# Fitting a helical minibinder to an Acidithiobacillus aldolase

This site on an aldolase from Acidithiobacillus poses a problem of mixed chemistry. Its helices place leucines, alanines and a tryptophan among acids, glutamines and arginines, so a binder has to cover nonpolar surface while accommodating polar groups that would otherwise face water.

Target sequence: MSTTNLPEEGVTKFTLHWEHAAAPRQAEIATLQDWRDVLFARQLIGADPQRYGGIGFGNVSCRSPQGFLISATQTGALQTLTTAHFCTVTDWNIAGNQIHARGPQAPSSEALSHAACYAAHPDIHWVFHVHSPVLWQAAERLAIAATPLDAEYGTPAMAEAISDIVQGARLPLLLQMAGHEDGIIAAGQTAAQCGTLLLEAVQKAQLSSALRR

Starting binder, 94 residues: SFEEDAIAFQEALPEAFRELAMALDAKGNNKAVKFLAKESYKIWNRFLDAVEGTDAEEVEDEESDLTEEEQEEVKEAFRKLIEEKLEEKLKKLQ

Backbone model:
Amino acid sequence: MSTTNLPEEGVTKFTLHWEHAAAPRQAEIATLQDWRDVLFARQLIGADPQRYGGIGFGNVSCRSPQGFLISATQTGALQTLTTAHFCTVTDWNIAGNQIHARGPQAPSSEALSHAACYAAHPDIHWVFHVHSPVLWQAAERLAIAATPLDAEYGTPAMAEAISDIVQGARLPLLLQMAGHEDGIIAAGQTAAQCGTLLLEAVQKAQLSSALRR
Amino acid sequence: SFEEDAIAFQEALPEAFRELAMALDAKGNNKAVKFLAKESYKIWNRFLDAVEGTDAEEVEDEESDLTEEEQEEVKEAFRKLIEEKLEEKLKKLQ
Repeated sequence: MSTTNLPEEGVTKFTLHWEHAAAPRQAEIATLQDWRDVLFARQLIGADPQRYGGIGFGNVSCRSPQGFLISATQTGALQTLTTAHFCTVTDWNIAGNQIHARGPQAPSSEALSHAACYAAHPDIHWVFHVHSPVLWQAAERLAIAATPLDAEYGTPAMAEAISDIVQGARLPLLLQMAGHEDGIIAAGQTAAQCGTLLLEAVQKAQLSSALRR
Repeated sequence: SFEEDAIAFQEALPEAFRELAMALDAKGNNKAVKFLAKESYKIWNRFLDAVEGTDAEEVEDEESDLTEEEQEEVKEAFRKLIEEKLEEKLKKLQ
């Protein structure tokens, strides 16, 4: 059995300049690990055989002195991440479609979208990317800002669209990646801002029509 | 009415959750925030099931980093805040 159609999810489209290096210390990733565990338990990060070809989805990051710490590529399906599953993005060029990273594994294929948040808004310190069909479908009803439909997964166009939404925005924020099915980004000053905003929004999206006002 | 109570609760629970979570986060108590997120989700799923018979997923109990005493403190604080928000929402529906 072989995969004859690779879904776009998980495919790295940027040019990666990656230096193999030691994993971050546990203390540096503990909060990312904790919140990622919460999101995984909610199936906002994970893998589903019935979606995206079974490819793992979701990634988390936080600002660091050298740039930002981010979960590694192809880790969405893992129940719990270790220090070996994180790396540091040290530089980026959105227009040039380039990511520079150091660590034991390559950064998430969506690193450019995270970089767009950090570059556009100096007060963003945490970025969580999740998949939520219910929230994605409710985004307009909930007045969540959206990227254009033609801004595709993992491209400079998506990163630029994210920058446009995020620049000057009040934090914490959510945005819908309209060109990336089910894709949602939360950004904020603290991890709890991002996580609680996501969980609250998913709950509101699940409200039945009979109870909406 | 029962319908008004359900409308008030569906708004009160997420607000109480976020308010308490942010207060705990401000104190640096990430363990309590994580526990609260689990408790909020359990209550929410029971609510959805009761109101619409929806296929809300049941949240399995997970080990917590909090002691039983700490868990009860968080649950009590959460319950009180839910009651406060519920009263506010019910008053607005009049």

Every structure and binding outcome here comes from prediction, and none has been measured. The binder meets the site with its first two helices. Each candidate is made from the working design, the best so far, and compared with it.

## Met22 to Glu and Lys75 to Arg

This candidate is predicted to be a far stronger binder than the start. On helix 1, Met22 rests against target Ala192 and Gln193, whereas Glu22 only grazes them and Thr196. Position 75, on helix 3, makes no lasting contact with either side chain. Elsewhere, binder Asn30 trades a hydrogen bond to target Trp35 for one to Thr31, and binder Asp25 loses its bond to target Thr190.

Glutamate may suit this partly polar edge, but the contacts do not clearly explain so large a gain. Both changes enter the working design.

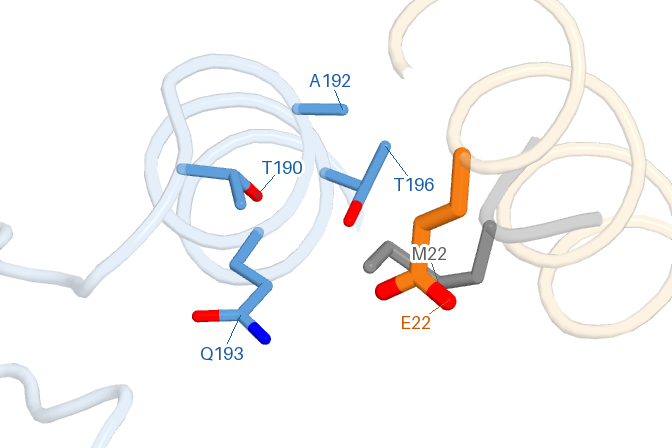
Met22 to Glu near target Thr190, Ala192, Gln193 and Thr196, with the old side chain gray, the new one orange and target residues blue. These views use one predicted model apiece and draw its polar contacts as dashes; a bond that most other predictions lack is treated as absent in the text.

## Glu52 to Asp

With this change, the design is expected to bind about as well as before. On helix 2, either acid lies against target Ala210 and forms a salt bridge with Arg213, so the shorter side chain apparently still reaches. Glu52 stays.

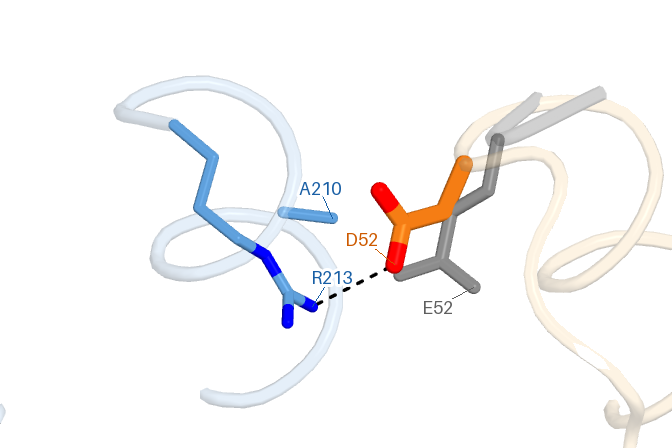
Glu52 to Asp beside target Ala210 and Arg213.

## Gln10 to Lys and Tyr41 to Gln

Predicted binding falls sharply. Position 10 on helix 1 still meets target Leu207, and position 41 on helix 2 still meets target Arg42, although contacts shift at both ends of helix 2. A charge beside leucine may be unfavorable, and glutamine offers arginine less nonpolar surface than a tyrosine ring does. Either could be responsible, and neither is kept.

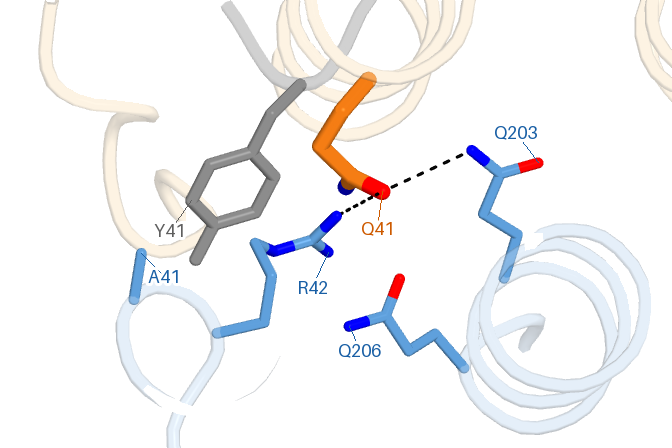
Tyr41 to Gln among target Ala41, Arg42, Gln203 and Gln206.

## Phe17 to Glu and Leu48 to Val

The computed consequence is greatly weakened binding. In the working design, Phe17 on helix 1 covers target Thr196 and Leu199, while Leu48 on helix 2 lies against target Gln206 and Leu207. The candidate cannot be placed reliably, so its contacts are unknown. Putting a carboxylate where an aromatic ring was is plausibly costly, and valine also has less reach than leucine. Both changes are dropped.

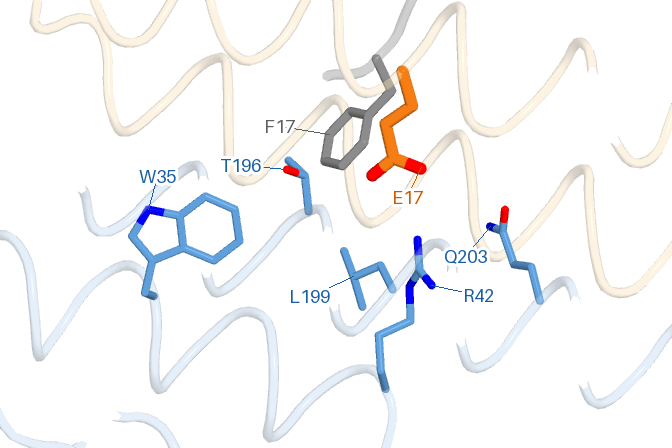
Phe17 to Glu with target Trp35, Arg42, Thr196, Leu199 and Gln203.

## Gln10 to Ala

This change is predicted to enhance affinity. Alanine keeps the contact with target Leu207, and a methyl group probably suits that nonpolar neighbor better than an amide does. The gain comes despite a few lost contacts, including that of binder Leu48 with the same leucine. Ala10 joins the working design.

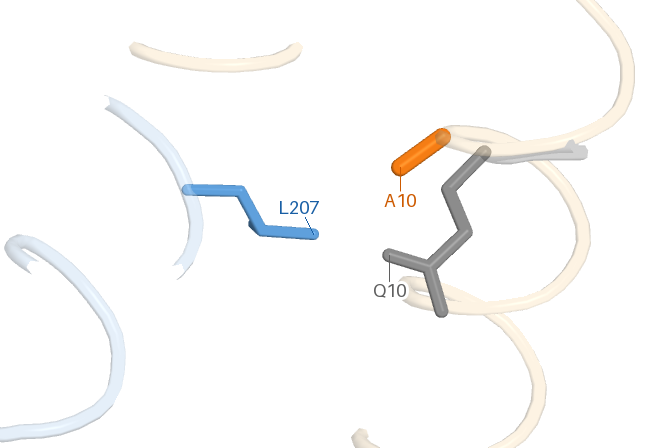
Gln10 to Ala beside target Leu207.

## Glu22 to Lys and Tyr41 to Gly

This candidate is modelled as a weaker binder than the working design. Lys22 loses the light touch that glutamate has on the target, and Gly41 hardly reaches target Arg42. Glycine removes packing surface and tends to destabilize helices, though the charge reversal at 22 may also contribute. Neither is carried forward.

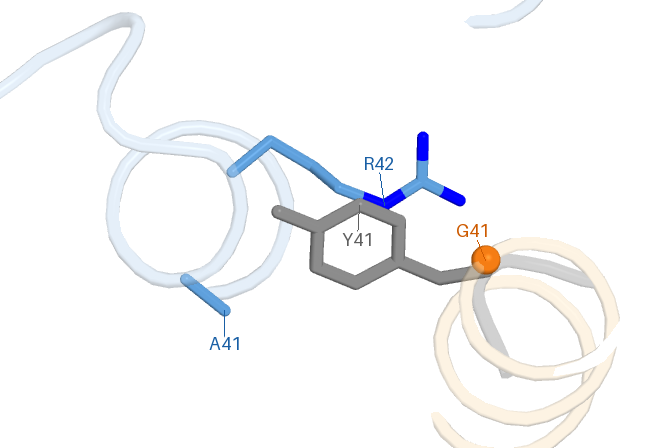
Tyr41 to Gly beside target Ala41 and Arg42.

## Glu3 to Asp and Arg18 to Val

These helix 1 changes are predicted to make the design bind far worse. Asp3 gives up only a faint contact with target Leu211. Val18 still touches target Thr196 but cannot reproduce the salt bridge from Arg18 to target Glu200. That loss, along with valine's poorer fit to a helix, seems the likelier cause. The pair is set aside.

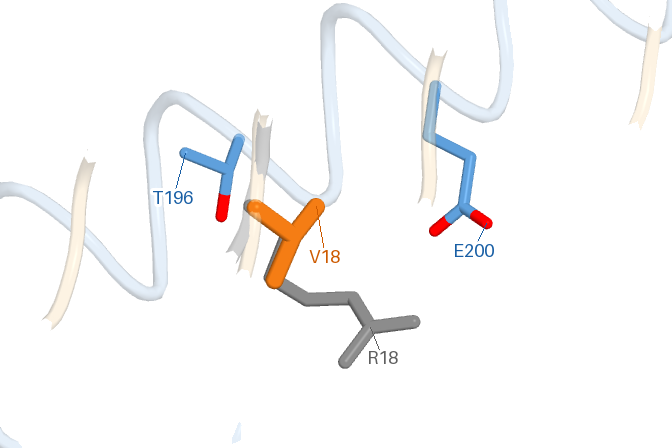
Arg18 to Val beside target Thr196 and Glu200.

## Arg18 to Pro and Phe47 to Met

Modelled binding drops steeply, and the binder sits differently. Pro18 holds neither of arginine's partners, target Thr196 and Glu200. On helix 2, Phe47 touches target Leu207, while Met47 also reaches Ala210 and Leu211 in the new pose. Proline lacks a backbone amide hydrogen and may distort helix 1, outweighing any added packing. Neither change stays.

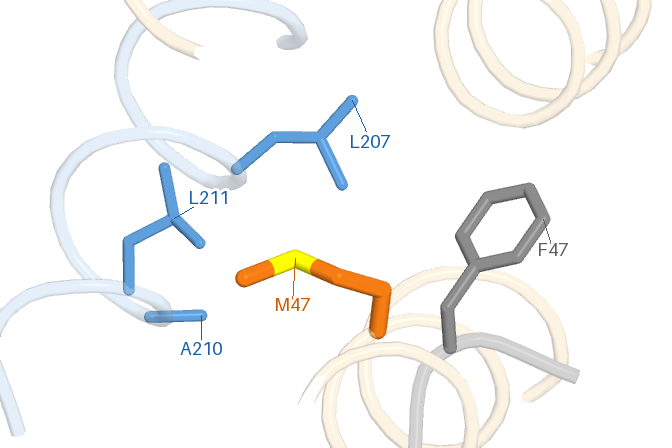
Phe47 to Met near target Leu207, Ala210 and Leu211, with the old binder laid onto the new pose.

## Glu3 to Met and Lys31 to Arg

The predicted result is essentially preserved binding. Met3 settles against target Leu211, which glutamate only brushes. On helix 2, Arg31 just reaches target Asp34, where lysine has no lasting contact. Binder Ala10 and Val51 meanwhile lose touch with target Leu207, perhaps offsetting the gains. The working design is unchanged.

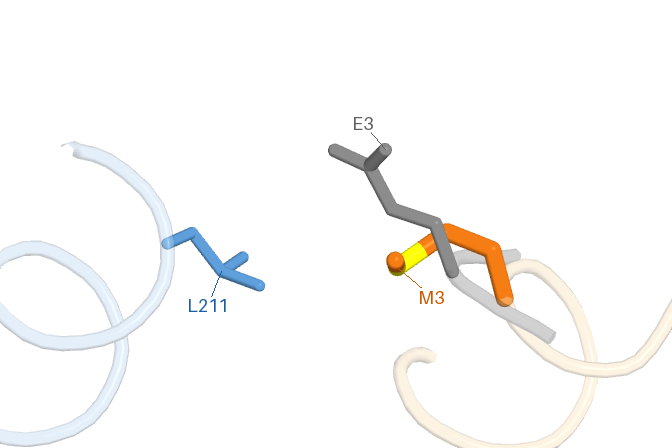
Glu3 to Met beside target Leu211.

## Glu22 to Ser and Glu52 to Ile

This pair is computed to reduce affinity. Ser22 retains only a slight contact with target Ala192. Ile52 keeps target Ala210 but loses the salt bridge to Arg213, and binder Ala10, Phe47 and Val51 all come away from target Leu207. Lost charge pairing or looser packing could account for the decline, and both changes are discarded.

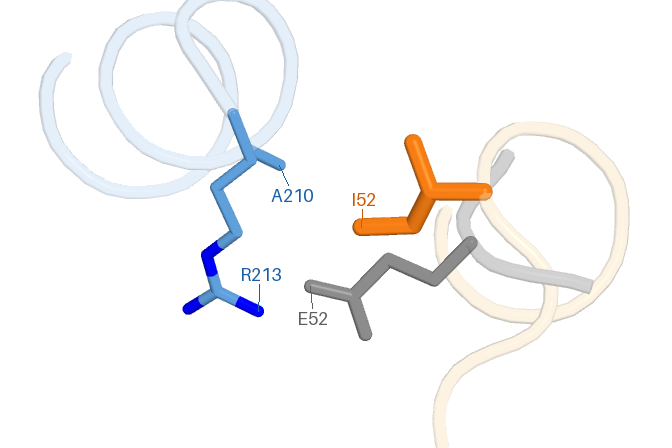
Glu52 to Ile beside target Ala210 and Arg213.

## Lys34 to Asn and Glu52 to Tyr

This candidate is expected to be a far weaker binder. Binder Lys34, on helix 2, forms salt bridges with target Asp34 and Asp37, whereas the shorter, neutral asparagine merely skims target Asp34, Trp35 and Val38. Tyr52 lies against target Arg213 without pairing with its charge. Removing salt bridges at both ends of the helix probably explains the loss. Neither change is kept.

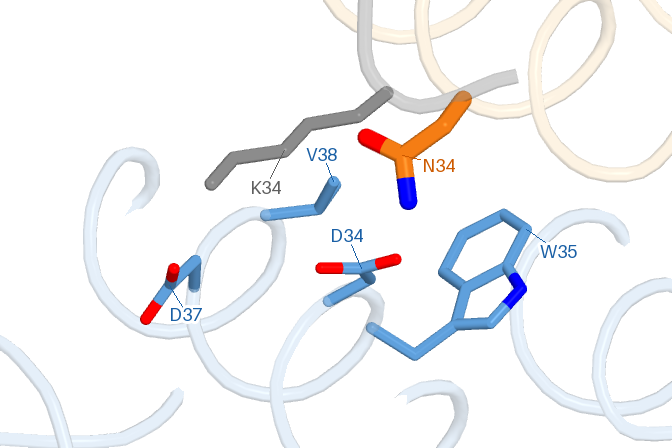
Binder Lys34 to Asn near target Asp34, Trp35, Asp37 and Val38.

## Asp25 to Glu and Ser40 to Glu

Together these are predicted to make the design bind better. On helix 1, Asp25 touches target Ala192, while the longer Glu25 also reaches Ala191 and hydrogen bonds to the Ala192 backbone. On helix 2, Ser40 scarcely meets target Arg42, whereas Glu40 forms a salt bridge with it and a hydrogen bond to Gln203.

Greater reach plausibly helps, even though binder Trp44 loses contact with target Leu207. Both changes enter the working design.

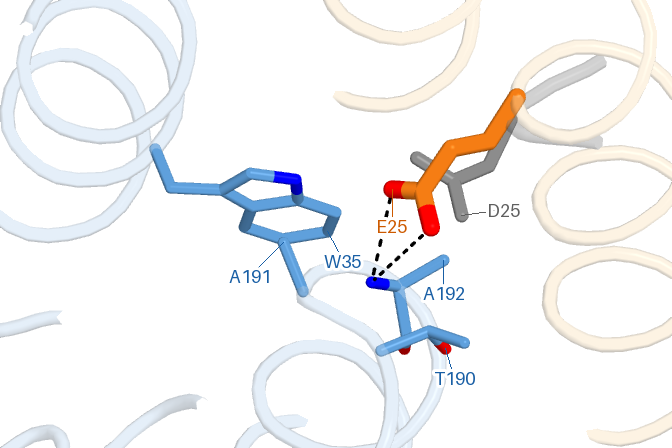
Asp25 to Glu near target Trp35, Thr190, Ala191 and Ala192.

## Glu3 to Arg and Glu52 to Ile

Computed binding stays about level. Position 3 only grazes target Leu211 with either charge, and binder Ile7 loses contact with that leucine. Ile52 keeps target Ala210 and adds a backbone hydrogen bond to Arg213. In this working design Glu52 no longer shows a salt bridge, which may be why isoleucine is tolerated here. Neither change is adopted.

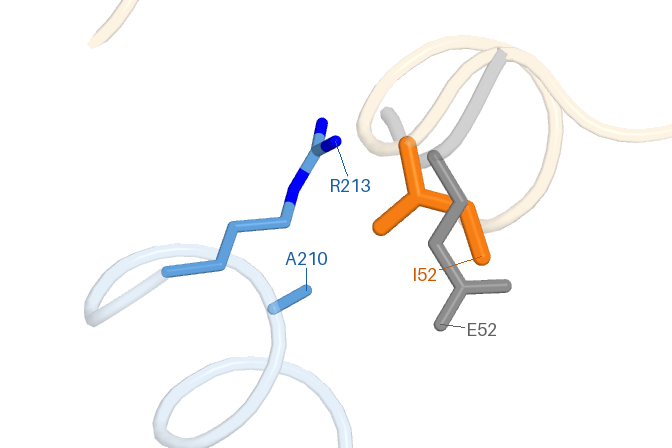
Glu52 to Ile with target Ala210 and Arg213.

## Ile7 to Lys and Asn30 to His

The modelled consequence is that binding holds. On helix 1, Lys7 meets target Leu211 as isoleucine does, presumably through its hydrocarbon stem. On helix 2, His30 exchanges asparagine's hydrogen bond to target Thr31 for one to Asp34 and rests against target Ala30. This looks like an even trade, and the working design stands.

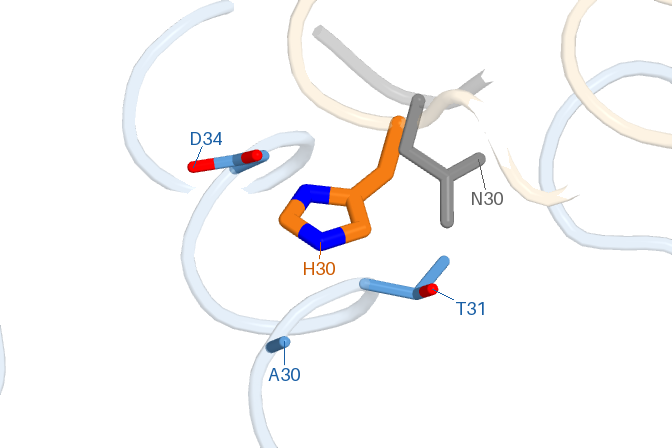
Binder Asn30 to His near target Ala30, Thr31 and Asp34.

## Tyr41 to Leu

This change is predicted to be roughly neutral for affinity. Leucine lies against target Arg42 as tyrosine does, suggesting that nonpolar bulk is enough without the ring or hydroxyl. That fits the losses with glutamine and glycine, although each came with a second change. Tyr41 remains.

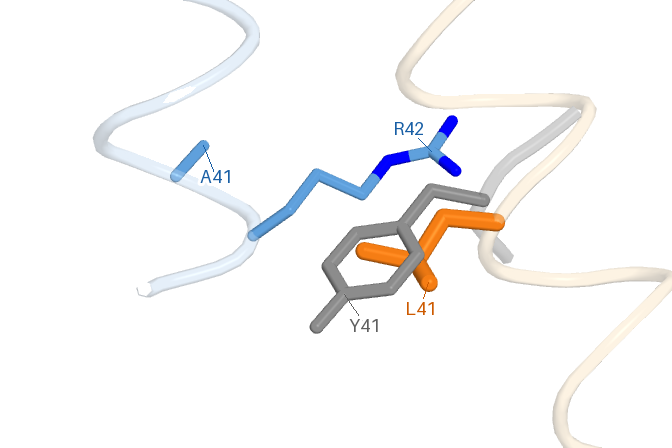
Tyr41 to Leu beside target Ala41 and Arg42.

## Asp5 to Leu and Pro14 to Phe

This candidate is about equal to the working design in predicted binding. Both positions lie on helix 1, where position 5 makes no lasting contact either way. Pro14 touches target Glu200, and Phe14 extends to Gln203 and Lys204, while binder Trp44 regains target Leu207. Covering polar residues with a ring may bring little benefit. Neither change is retained.

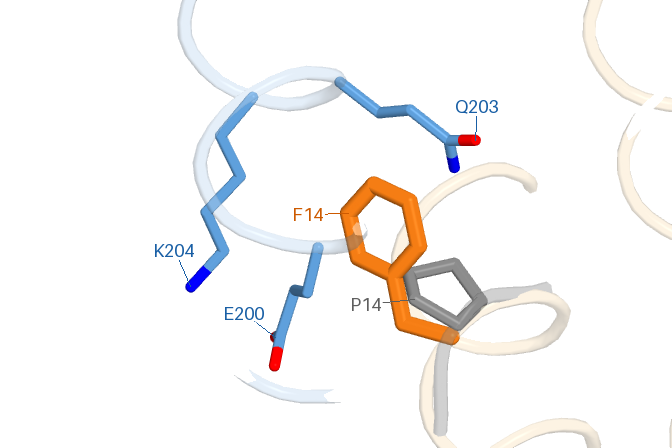
Pro14 to Phe near target Glu200, Gln203 and Lys204.

## Glu40 to Leu

With leucine here, the design is expected to bind much as before. The salt bridge to target Arg42 and the hydrogen bond to Gln203 give way to glancing contacts with Leu199 and Gln203. Binder Ala37 also loses its backbone hydrogen bond to target Arg42.

These polar bonds may barely repay the cost of shedding water. The result hints that Glu25 matters more in the earlier pair, though it is never tested alone. Glu40 stays.

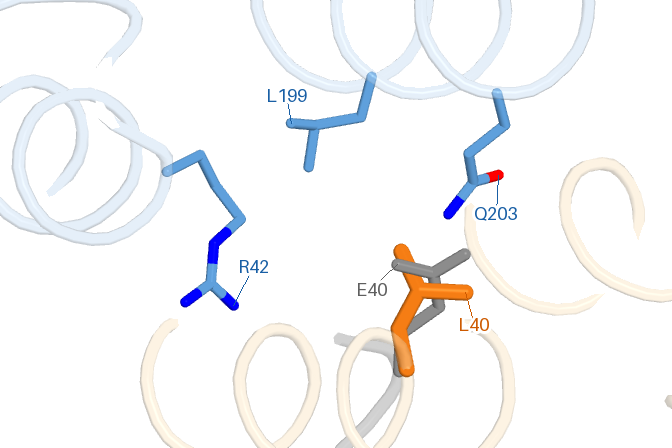
Glu40 to Leu near target Arg42, Leu199 and Gln203.

## Glu52 to Asn

Predicted binding hardly moves. Glutamate rests against target Ala210, and asparagine only just reaches it, so neither the charge nor close packing seems essential in this setting. The working design keeps Glu52.

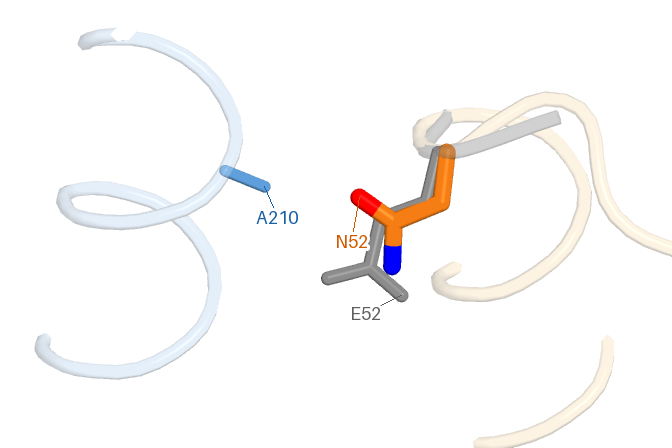
Glu52 to Asn beside target Ala210.

## The resulting design and what the target favors

The best design overall carries Gln10 to Ala, Met22 to Glu, Asp25 to Glu, Ser40 to Glu and Lys75 to Arg. It is predicted to bind far better than the start, though only Ala10 has its benefit isolated.

Final sequence: SFEEDAIAFAEALPEAFRELAEALEAKGNNKAVKFLAKEEYKIWNRFLDAVEGTDAEEVEDEESDLTEEEQEEVREAFRKLIEEKLEEKLKKLQ

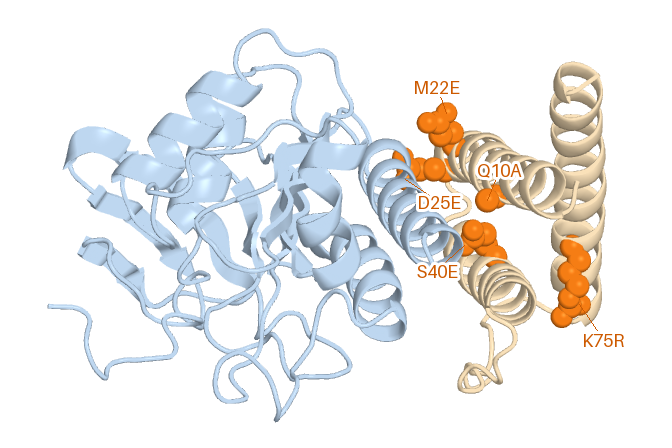
The whole final complex, with the target pale blue, the binder pale orange and side chains that differ from the start as orange spheres.

The predictions favor nonpolar side chains over the target's nonpolar patches. Binder Phe17 covers target Thr196 and Leu199, a small Ala10 joins Phe47 and Val51 around target Leu207, and binder Val33 meets target Trp35. Binder Trp44 and Leu48 lie along target Gln206, and position 41 accepts tyrosine or leucine against target Arg42.

Around this packing, they favor long charged side chains: binder Lys34 facing target Asp34 and Asp37, binder Arg18 near target Thr196 and Glu200, and binder Glu22 and Glu25 near target Ala192. The Arg18 salt bridge is absent from the final model, so its charge may not be the whole explanation. Binder positions 3, 7, 14, 30, 40 and, in the final setting, 52 tolerate other chemistry.

The changes to avoid, all inferred from paired changes, are an acid at 17, valine or proline at 18, loss of the positive charge at 34, and glutamine or glycine at 41. Lysine at 10 and lysine or serine at 22 also appear only in candidates predicted to bind worse.